# Swaps in a minibinder against a pyridoxamine 5'-phosphate oxidase-related FMN-binding protein

Target sequence, from Desulfonatronovibrionaceae and possibly one domain of the protein: MLETIKEIIHQNDLAVLATSHEDRPHCSLMAYVPDSDCTRIYLLTLKDSRKFANISRNPYVSLLVDTRDPHEPRKDYKALTISGTCAPADTTEQEKLRQDMVKQHPQLKELADKPDCVLLVVNINSFLLLDGVSTAHYIELDDQTAR

Starting binder, 66 residues: MSEEEIQKAEAKAFIILLKEALKKKGSPEFARKAQEVIDYFEKNGYDKELVKKARDLLIVYMQAYF

This is the structural model for those sequences.
Amino acid sequence: MLETIKEIIHQNDLAVLATSHEDRPHCSLMAYVPDSDCTRIYLLTLKDSRKFANISRNPYVSLLVDTRDPHEPRKDYKALTISGTCAPADTTEQEKLRQDMVKQHPQLKELADKPDCVLLVVNINSFLLLDGVSTAHYIELDDQTAR
Amino acid sequence: MSEEEIQKAEAKAFIILLKEALKKKGSPEFARKAQEVIDYFEKNGYDKELVKKARDLLIVYMQAYF
Repeated sequence: MLETIKEIIHQNDLAVLATSHEDRPHCSLMAYVPDSDCTRIYLLTLKDSRKFANISRNPYVSLLVDTRDPHEPRKDYKALTISGTCAPADTTEQEKLRQDMVKQHPQLKELADKPDCVLLVVNINSFLLLDGVSTAHYIELDDQTAR
Repeated sequence: MSEEEIQKAEAKAFIILLKEALKKKGSPEFARKAQEVIDYFEKNGYDKELVKKARDLLIVYMQAYF
């Protein structure tokens, strides 16, 4: 099952990022890149964005990767919820990781080149995969983050 | 110039405009108008690769500023 989750993550390039502050949620559509083991998700934004302000006060986030396709039967739809904590990457990692993201997503180049760009790392705690209408799979990645 | 060549030039010019907008500041009004322009390109048969590139840049604009 974890292999199926990793395939979904690698085969898609957009996720909805959910952040919050003071019970006020914010959703944004984000291009992302996983690390090779799918234990981290990398994102780019600007320091003035609502999502950056939110994570600076509350690091808990969720990502939704949605495979819905109107040309496919609903029973084949998958929805992957990724739960974790989000923080800026260390300055020593940021330049290399930004270059890797732009290589995978060339449209990110203009954003990555901005001086107020920040690379965010989501450290993954758990996956919830909804496979079709009625099947759910839940996986936690780290004993230290298990609740 | 053929209609197809004019349409490609318009889409390429708009892609340049999106890249320039990414260098400035976030505007919800610009994002809304950009979506309308991209929808127009798609409905009127503009080059699919250029329409996709413009849509990808608009998504990047929104993830950057909002």

The site on the target combined strand residues (L14, H26, L29 to A31, L44 to L46), helical residues (R50, K51, Q107, L108, E110, L111) and loop residues (S49, K114). The starting binder met it with helix 1, helix 3 and its final residue, F66.

All structures were modelled, and every effect came from comparing predicted interfaces, with nothing measured. Each design was one swap in the parent, meaning the best binder up to that point.

## 1. K19Y

Binder K19, in helix 1, lay against target E110. With tyrosine there, predicted binding stayed about level, and the parent was kept. Y19 found no steady partner, but binder K23 moved against E110. One lysine may have stood in for the other beside that acidic side chain.

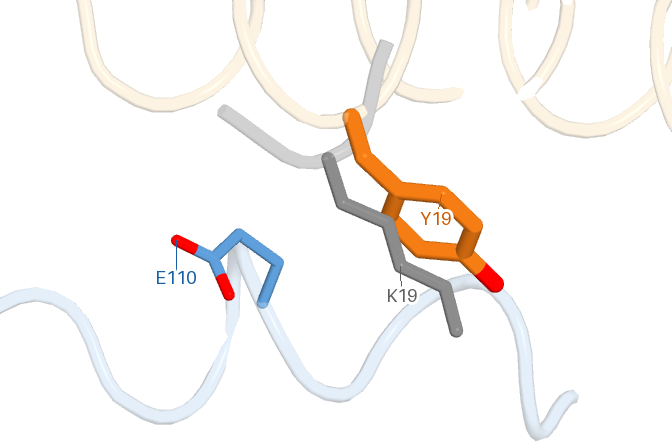
K19Y beside target E110, with the old side chain gray, the new one orange and target residues blue. Each close-up shows one of several predicted models, with close polar atoms joined by dashes; the text goes by what most predictions agree on, which may be fewer bonds.

## 2. Q63T

Binder Q63, in helix 3, touched target M30 and L111. Its side chain hydrogen-bonded to the backbone of A31 and L44, and its own backbone to T45 and K51. With Q63T, the binder was predicted to hold the target far less firmly, and the swap was dropped. The model gave no reliable placement. Threonine branches close to the backbone and may have fitted this enclosed spot poorly, while also lacking glutamine's bonding reach.

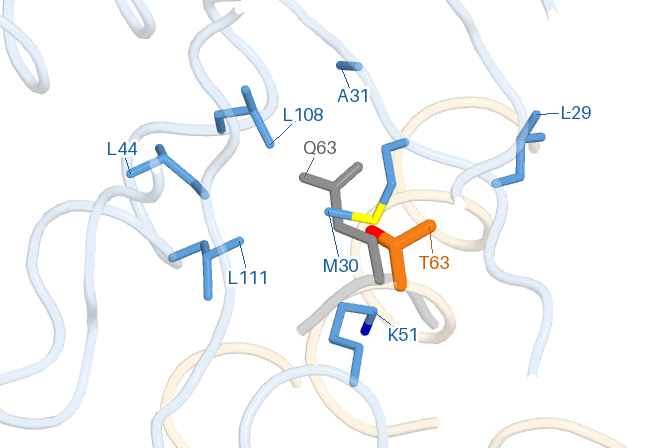
Q63T with target M30, A31, L44, K51, L111 and their neighbours.

## 3. L22N

Binder L22, in helix 1, rested on target E110. L22N weakened predicted binding, so leucine stayed. The binder's position became uncertain, leaving no contacts to read. A polar amide was probably a poor replacement for a hydrophobic side chain lying along the carbon stem of the glutamate.

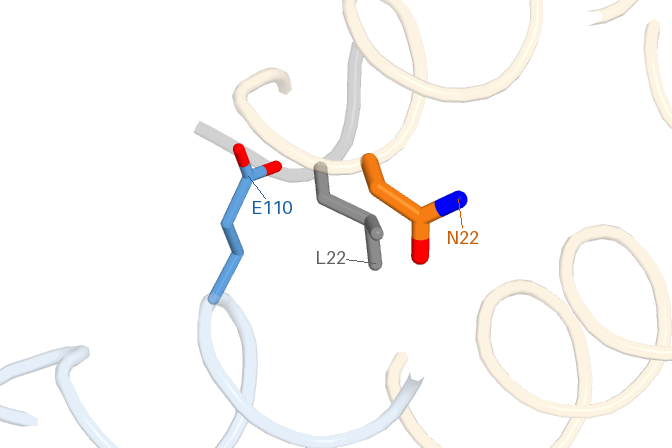
L22N beside target E110.

## 4. K23A

Binder K23, in helix 1, only grazed target E110 and K114. The computed change in binding for K23A was negligible, and the parent stood. A23 made a backbone hydrogen bond to K114, which needs no particular side chain. The lysine apparently contributed little in this parent.

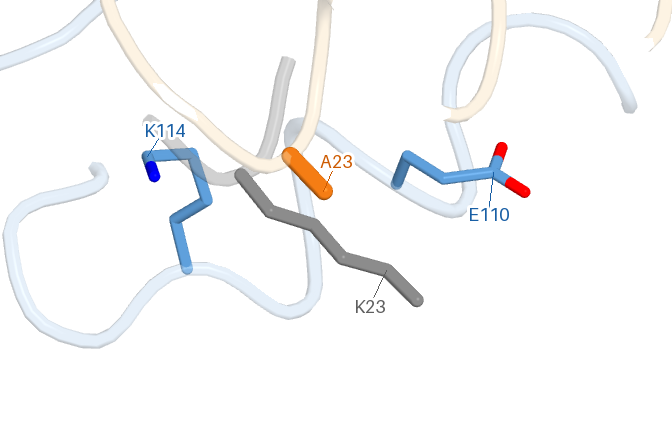
K23A with target E110 and K114.

## 5. A64R

Binder A64, in helix 3, nestled against target L46 and L111, while its backbone hydrogen-bonded to T45 and to the backbone of L46. Following A64R, the target was expected to be bound far worse, and the swap was discarded. No dependable pose emerged. With the backbone so close to the target strand, there was probably no room for a long, charged side chain.

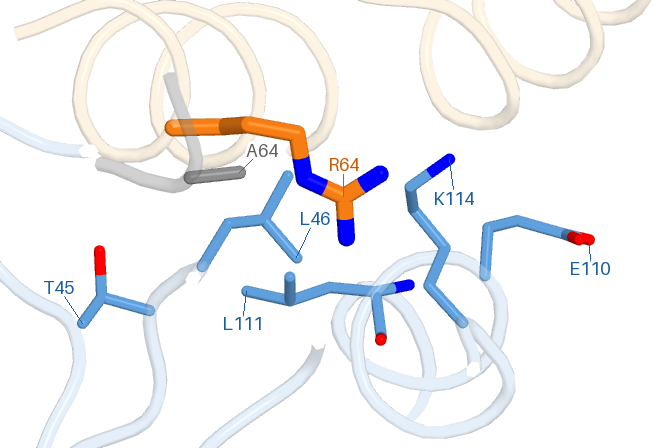
A64R laid onto the parent's pose, with target T45, L46, E110, L111 and K114.

## 6. F66M

Binder F66, in the terminal loop, used its backbone to hydrogen-bond to target H26 and to the backbone of R50. With methionine, predicted binding deteriorated, and phenylalanine was retained. M66 kept the H26 bond but lost the one to R50. The ring may have helped indirectly, by settling the chain end where both bonds could form.

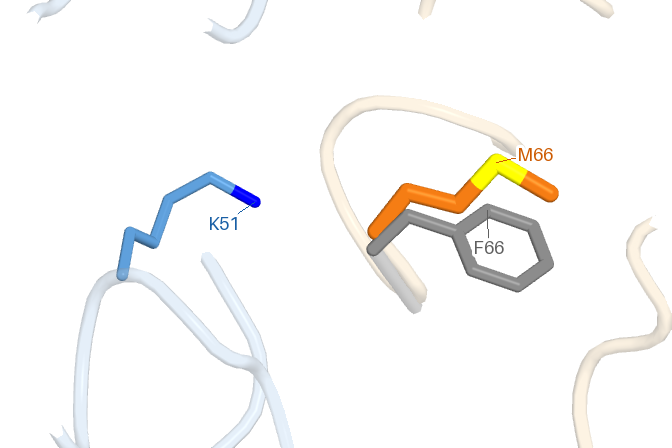
F66M beside target K51.

## 7. Q63N

This swap shortened binder Q63 by one carbon, keeping the amide that had bonded to the backbone of target A31 and L44. The modelled hold on the target was much weaker, and the parent was unchanged. The complex could not be placed with confidence. Asparagine may have carried its amide short of those partners, leaving a bulky polar group buried and unpaired.

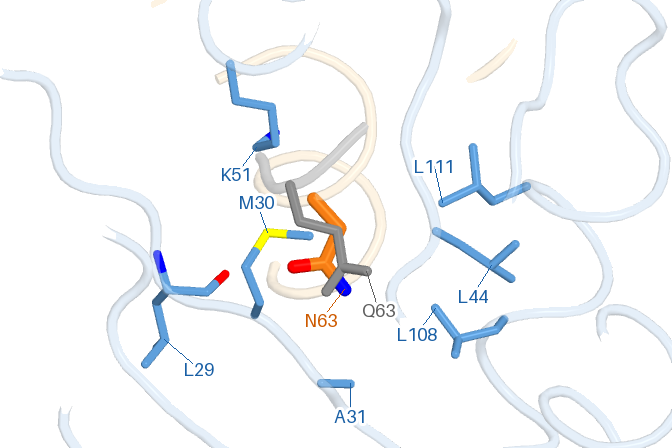
Q63N with target M30, A31, L44, K51, L111 and their neighbours.

## 8. A64N

Asparagine replaced binder A64, whose methyl group sat between target L46 and L111. A64N sharply weakened predicted binding and was set aside. Again there was no trustworthy pose. Since a modest, neutral side chain fared about as badly as arginine, crowding seemed a likelier cause than charge.

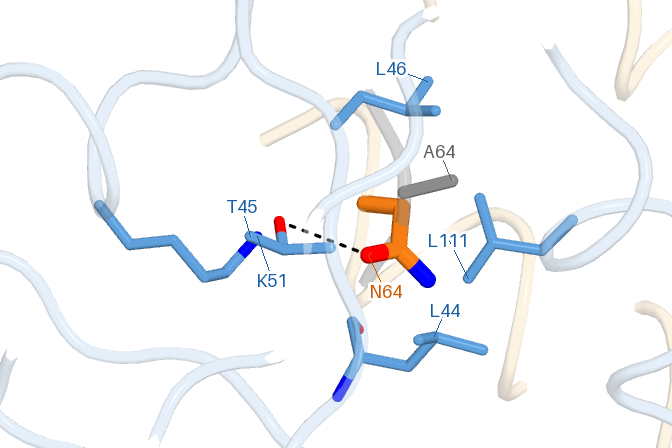
A64N with target L44, T45, L46, K51 and L111.

## 9. M62H

Binder M62, in helix 3, made only glancing contact with target K51. The computed change for M62H was an increase in binding, and this design became the parent. H62 touched K51 just as lightly, so its contacts did not explain the gain.

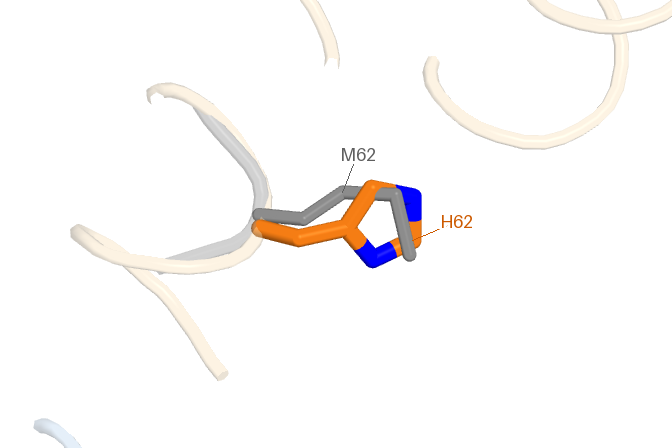
M62H, with no target residue close enough to be drawn.

## 10. I59L

Binder I59, in helix 3, packed against target L14 and L29. Following I59L, the target was predicted to be bound less well, so isoleucine stayed. L59 reached both leucines, but binder L57 lost its contact with target Q107. The isomers are similarly hydrophobic, which suggested that shape mattered: moving the branch point may have shifted how the helix was seated.

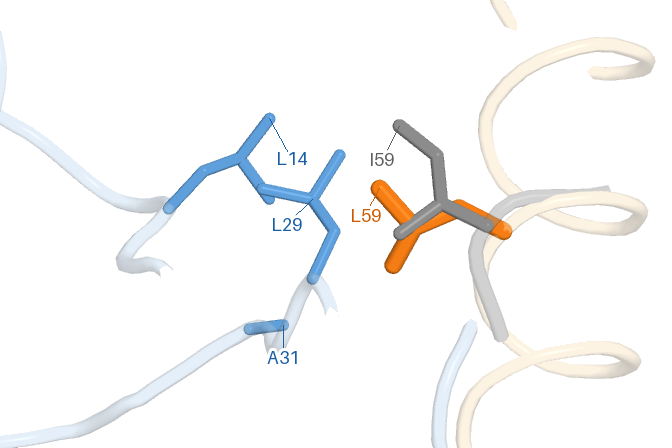
I59L with target L14, L29 and A31.

## 11. F66L

Leucine replaced binder F66, whose backbone bonded to target H26 and R50. Relative to the parent, predicted binding declined, and the swap was not kept. As with methionine, only the H26 bond survived. Binder L22 also lost a backbone hydrogen bond to target K114 that it made in this parent. Hydrophobicity alone seemed insufficient to position the chain end as the aromatic ring had.

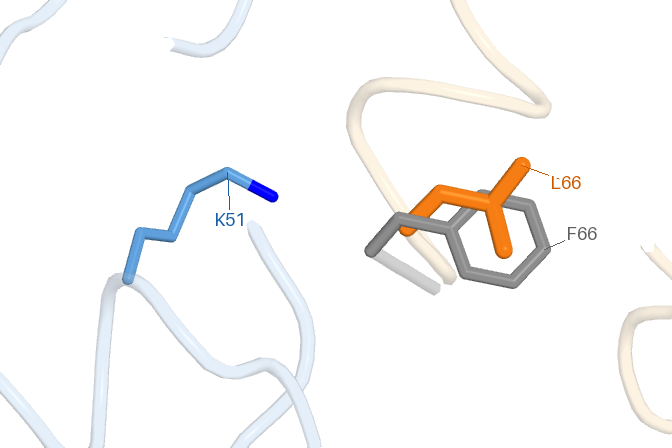
F66L beside target K51.

## 12. L22I

Binder L22 lay on target E110 and bonded through its backbone to K114. With L22I, the binder was modelled as holding the target more firmly, and the swap was carried forward alongside M62H. I22 no longer bonded to K114, but it touched L111 as well as E110, and binder K23 settled against E110. Isoleucine's branching probably brought hydrophobic surface within reach of the target leucine.

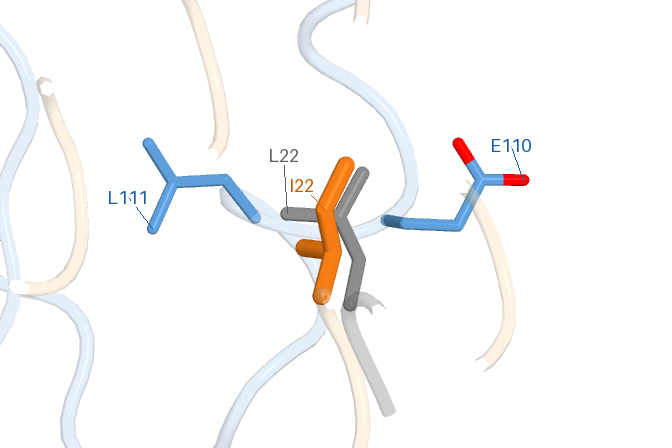
L22I with target E110 and L111.

## 13. Y65H

Binder Y65, at the end of helix 3, leaned on target L46. Y65H reduced predicted binding, and tyrosine was retained. H65 merely brushed L46 and S49. Its smaller, more polar ring likely covered the leucine less well.

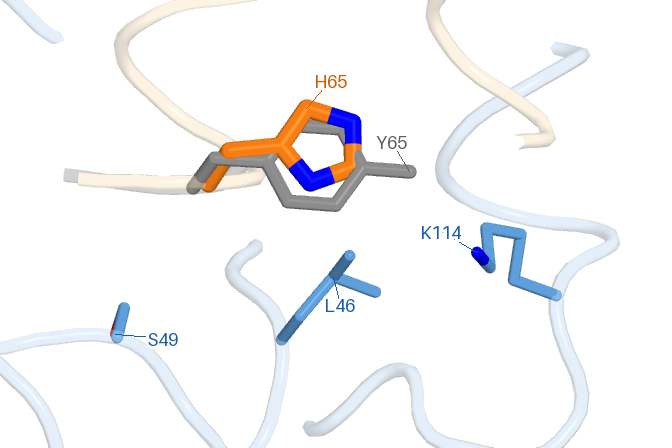
Y65H with target L46, S49 and K114.

## 14. D56N

Binder D56, in helix 3, sat against target Q107. D56N made essentially no difference to computed binding, and the parent stood. N56 kept the same contact. The two side chains have nearly the same shape and the partner was neutral, so the negative charge appeared dispensable.

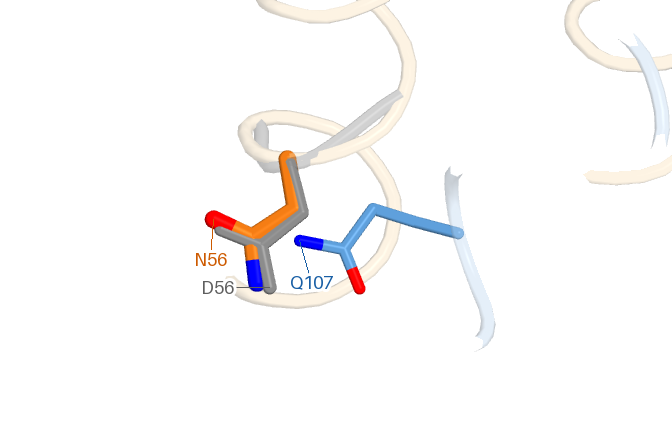
D56N beside target Q107.

## 15. K19F

In this parent, binder K19 and K23 both lay against target E110. Following K19F, the target was expected to be bound less well, and lysine stayed. F19 touched E110, but K23 no longer did, so the glutamate had neither lysine against it. That could explain the difference from K19Y, where K23 took over, although those swaps were made in different parents.

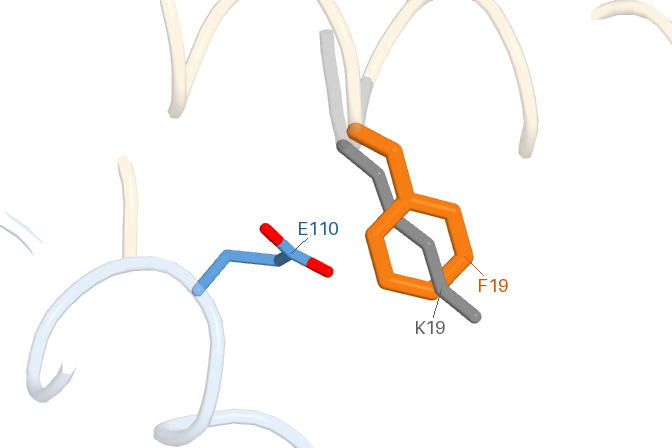
K19F beside target E110.

## 16. I22N

Binder I22 packed against target E110 and L111. With asparagine, predicted binding deteriorated greatly, and the swap was dropped. N22 only skimmed E110 and K114. Binder K23 lost its backbone bond to target K114, and binder L57 came away from target Q107. Together with L22N, this suggested that a hydrophobic residue here helped seat both binder helices.

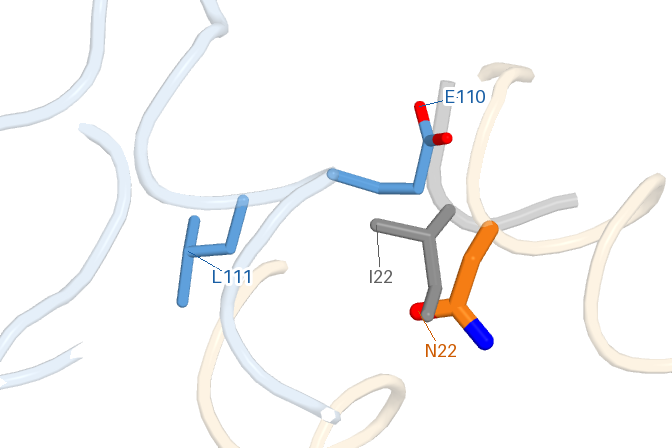
I22N with target E110 and L111.

## 17. Y65I

Isoleucine replaced binder Y65, the ring resting on target L46. The modelled grip on the target was far looser, and the parent was kept. I65 left L46 and made only faint contact with S49, while binder K23 lost both target E110 and K114. A short, branched side chain apparently could not cover the same ground as a broad ring, and even histidine had cost less.

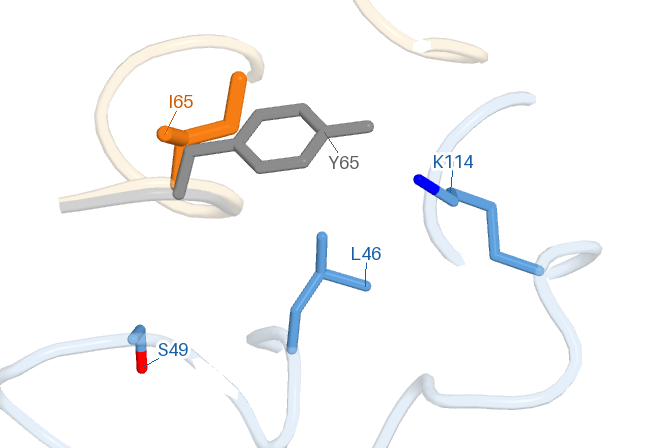
Y65I with target L46, S49 and K114.

## 18. A64G

This swap removed the methyl group of binder A64, which touched target L46 and L111 next to backbone hydrogen bonds with T45 and L46. A64G improved predicted binding and joined M62H and L22I in the parent. G64 gave up the packing but kept both bonds. Glycine usually costs a helix some stability, but here even a methyl may have been slightly too large, in keeping with the arginine and asparagine results.

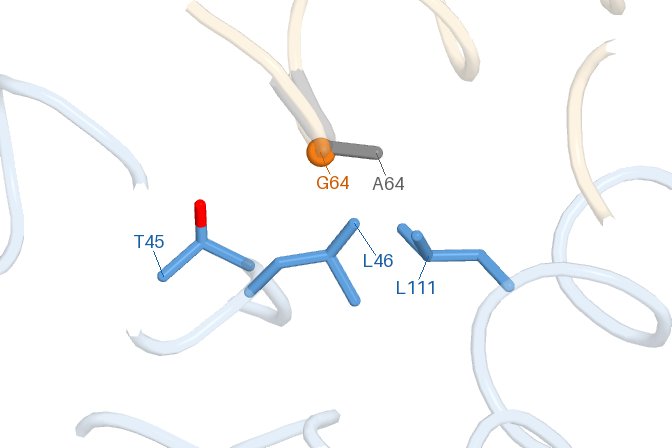
A64G with target T45, L46 and L111.

## 19. Q63S

Binder Q63, now next to G64, touched target M30, bonded through its side chain to A31 and L44, and through its backbone to T45 and K51. The computed change in binding for Q63S was about nil, and glutamine stayed. S63 lost the side-chain bonds but kept the rest, so those bonds were not essential in this parent. Small, unbranched serine may have fitted where threonine and asparagine could not. Those two were tried in the starting binder, however, so the intervening swaps, especially A64G, may also have made the position more tolerant.

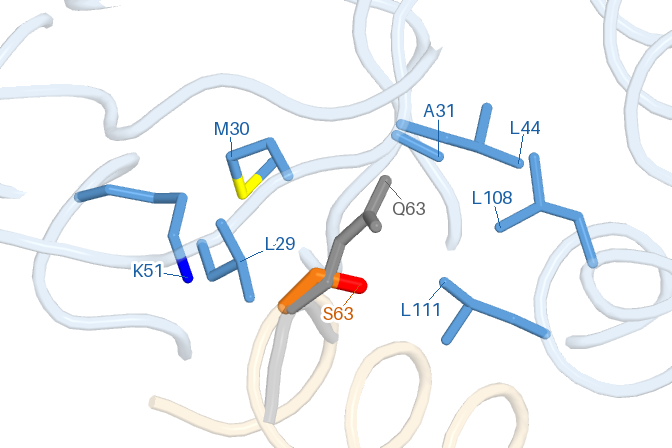
Q63S with target M30, A31, L44, K51, L111 and their neighbours.

## The resulting binder

The best design carried L22I, M62H and A64G. It was predicted to bind far better than the starting binder, with a confidently modelled interface.

Final sequence: MSEEEIQKAEAKAFIILLKEAIKKKGSPEFARKAQEVIDYFEKNGYDKELVKKARDLLIVYHQGYF

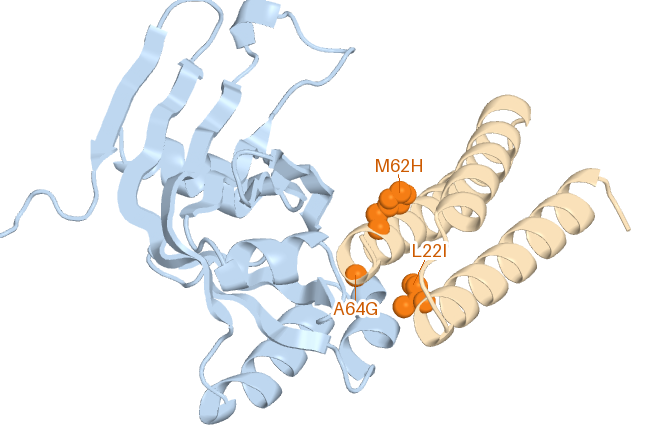
The whole final complex, with the target pale blue, the binder pale orange and the side chains that differ from the start shown as orange spheres.

## What this target wants from a binder

The predictions favored a close approach by the end of helix 3, with the backbone of binder residues 63, 64 and 66 hydrogen-bonding to target H26, T45, L46, R50 and K51. Position 64 did best as glycine, and anything larger than alanine looked best avoided. Position 63 suited glutamine, or serine in the G64 parent, whereas threonine and asparagine were heavily penalized in the starting binder.

Around that core, the predictions favored particular hydrophobic shapes. Binder position 22 preferred isoleucine against target E110 and L111, and polar asparagine was costly. Position 59 preferred isoleucine to leucine against target L14 and L29. Binder V60, on target Q107, L108 and L111, was never varied. Large aromatics were favored at the chain end: tyrosine at 65 over histidine or isoleucine, and phenylalanine at 66 over methionine or leucine.

At the edges, the predictions favored keeping a lysine from binder position 19 or 23 against target E110, and position 56 accepted aspartate or asparagine. Histidine was preferred to methionine at 62, for reasons the contacts did not reveal.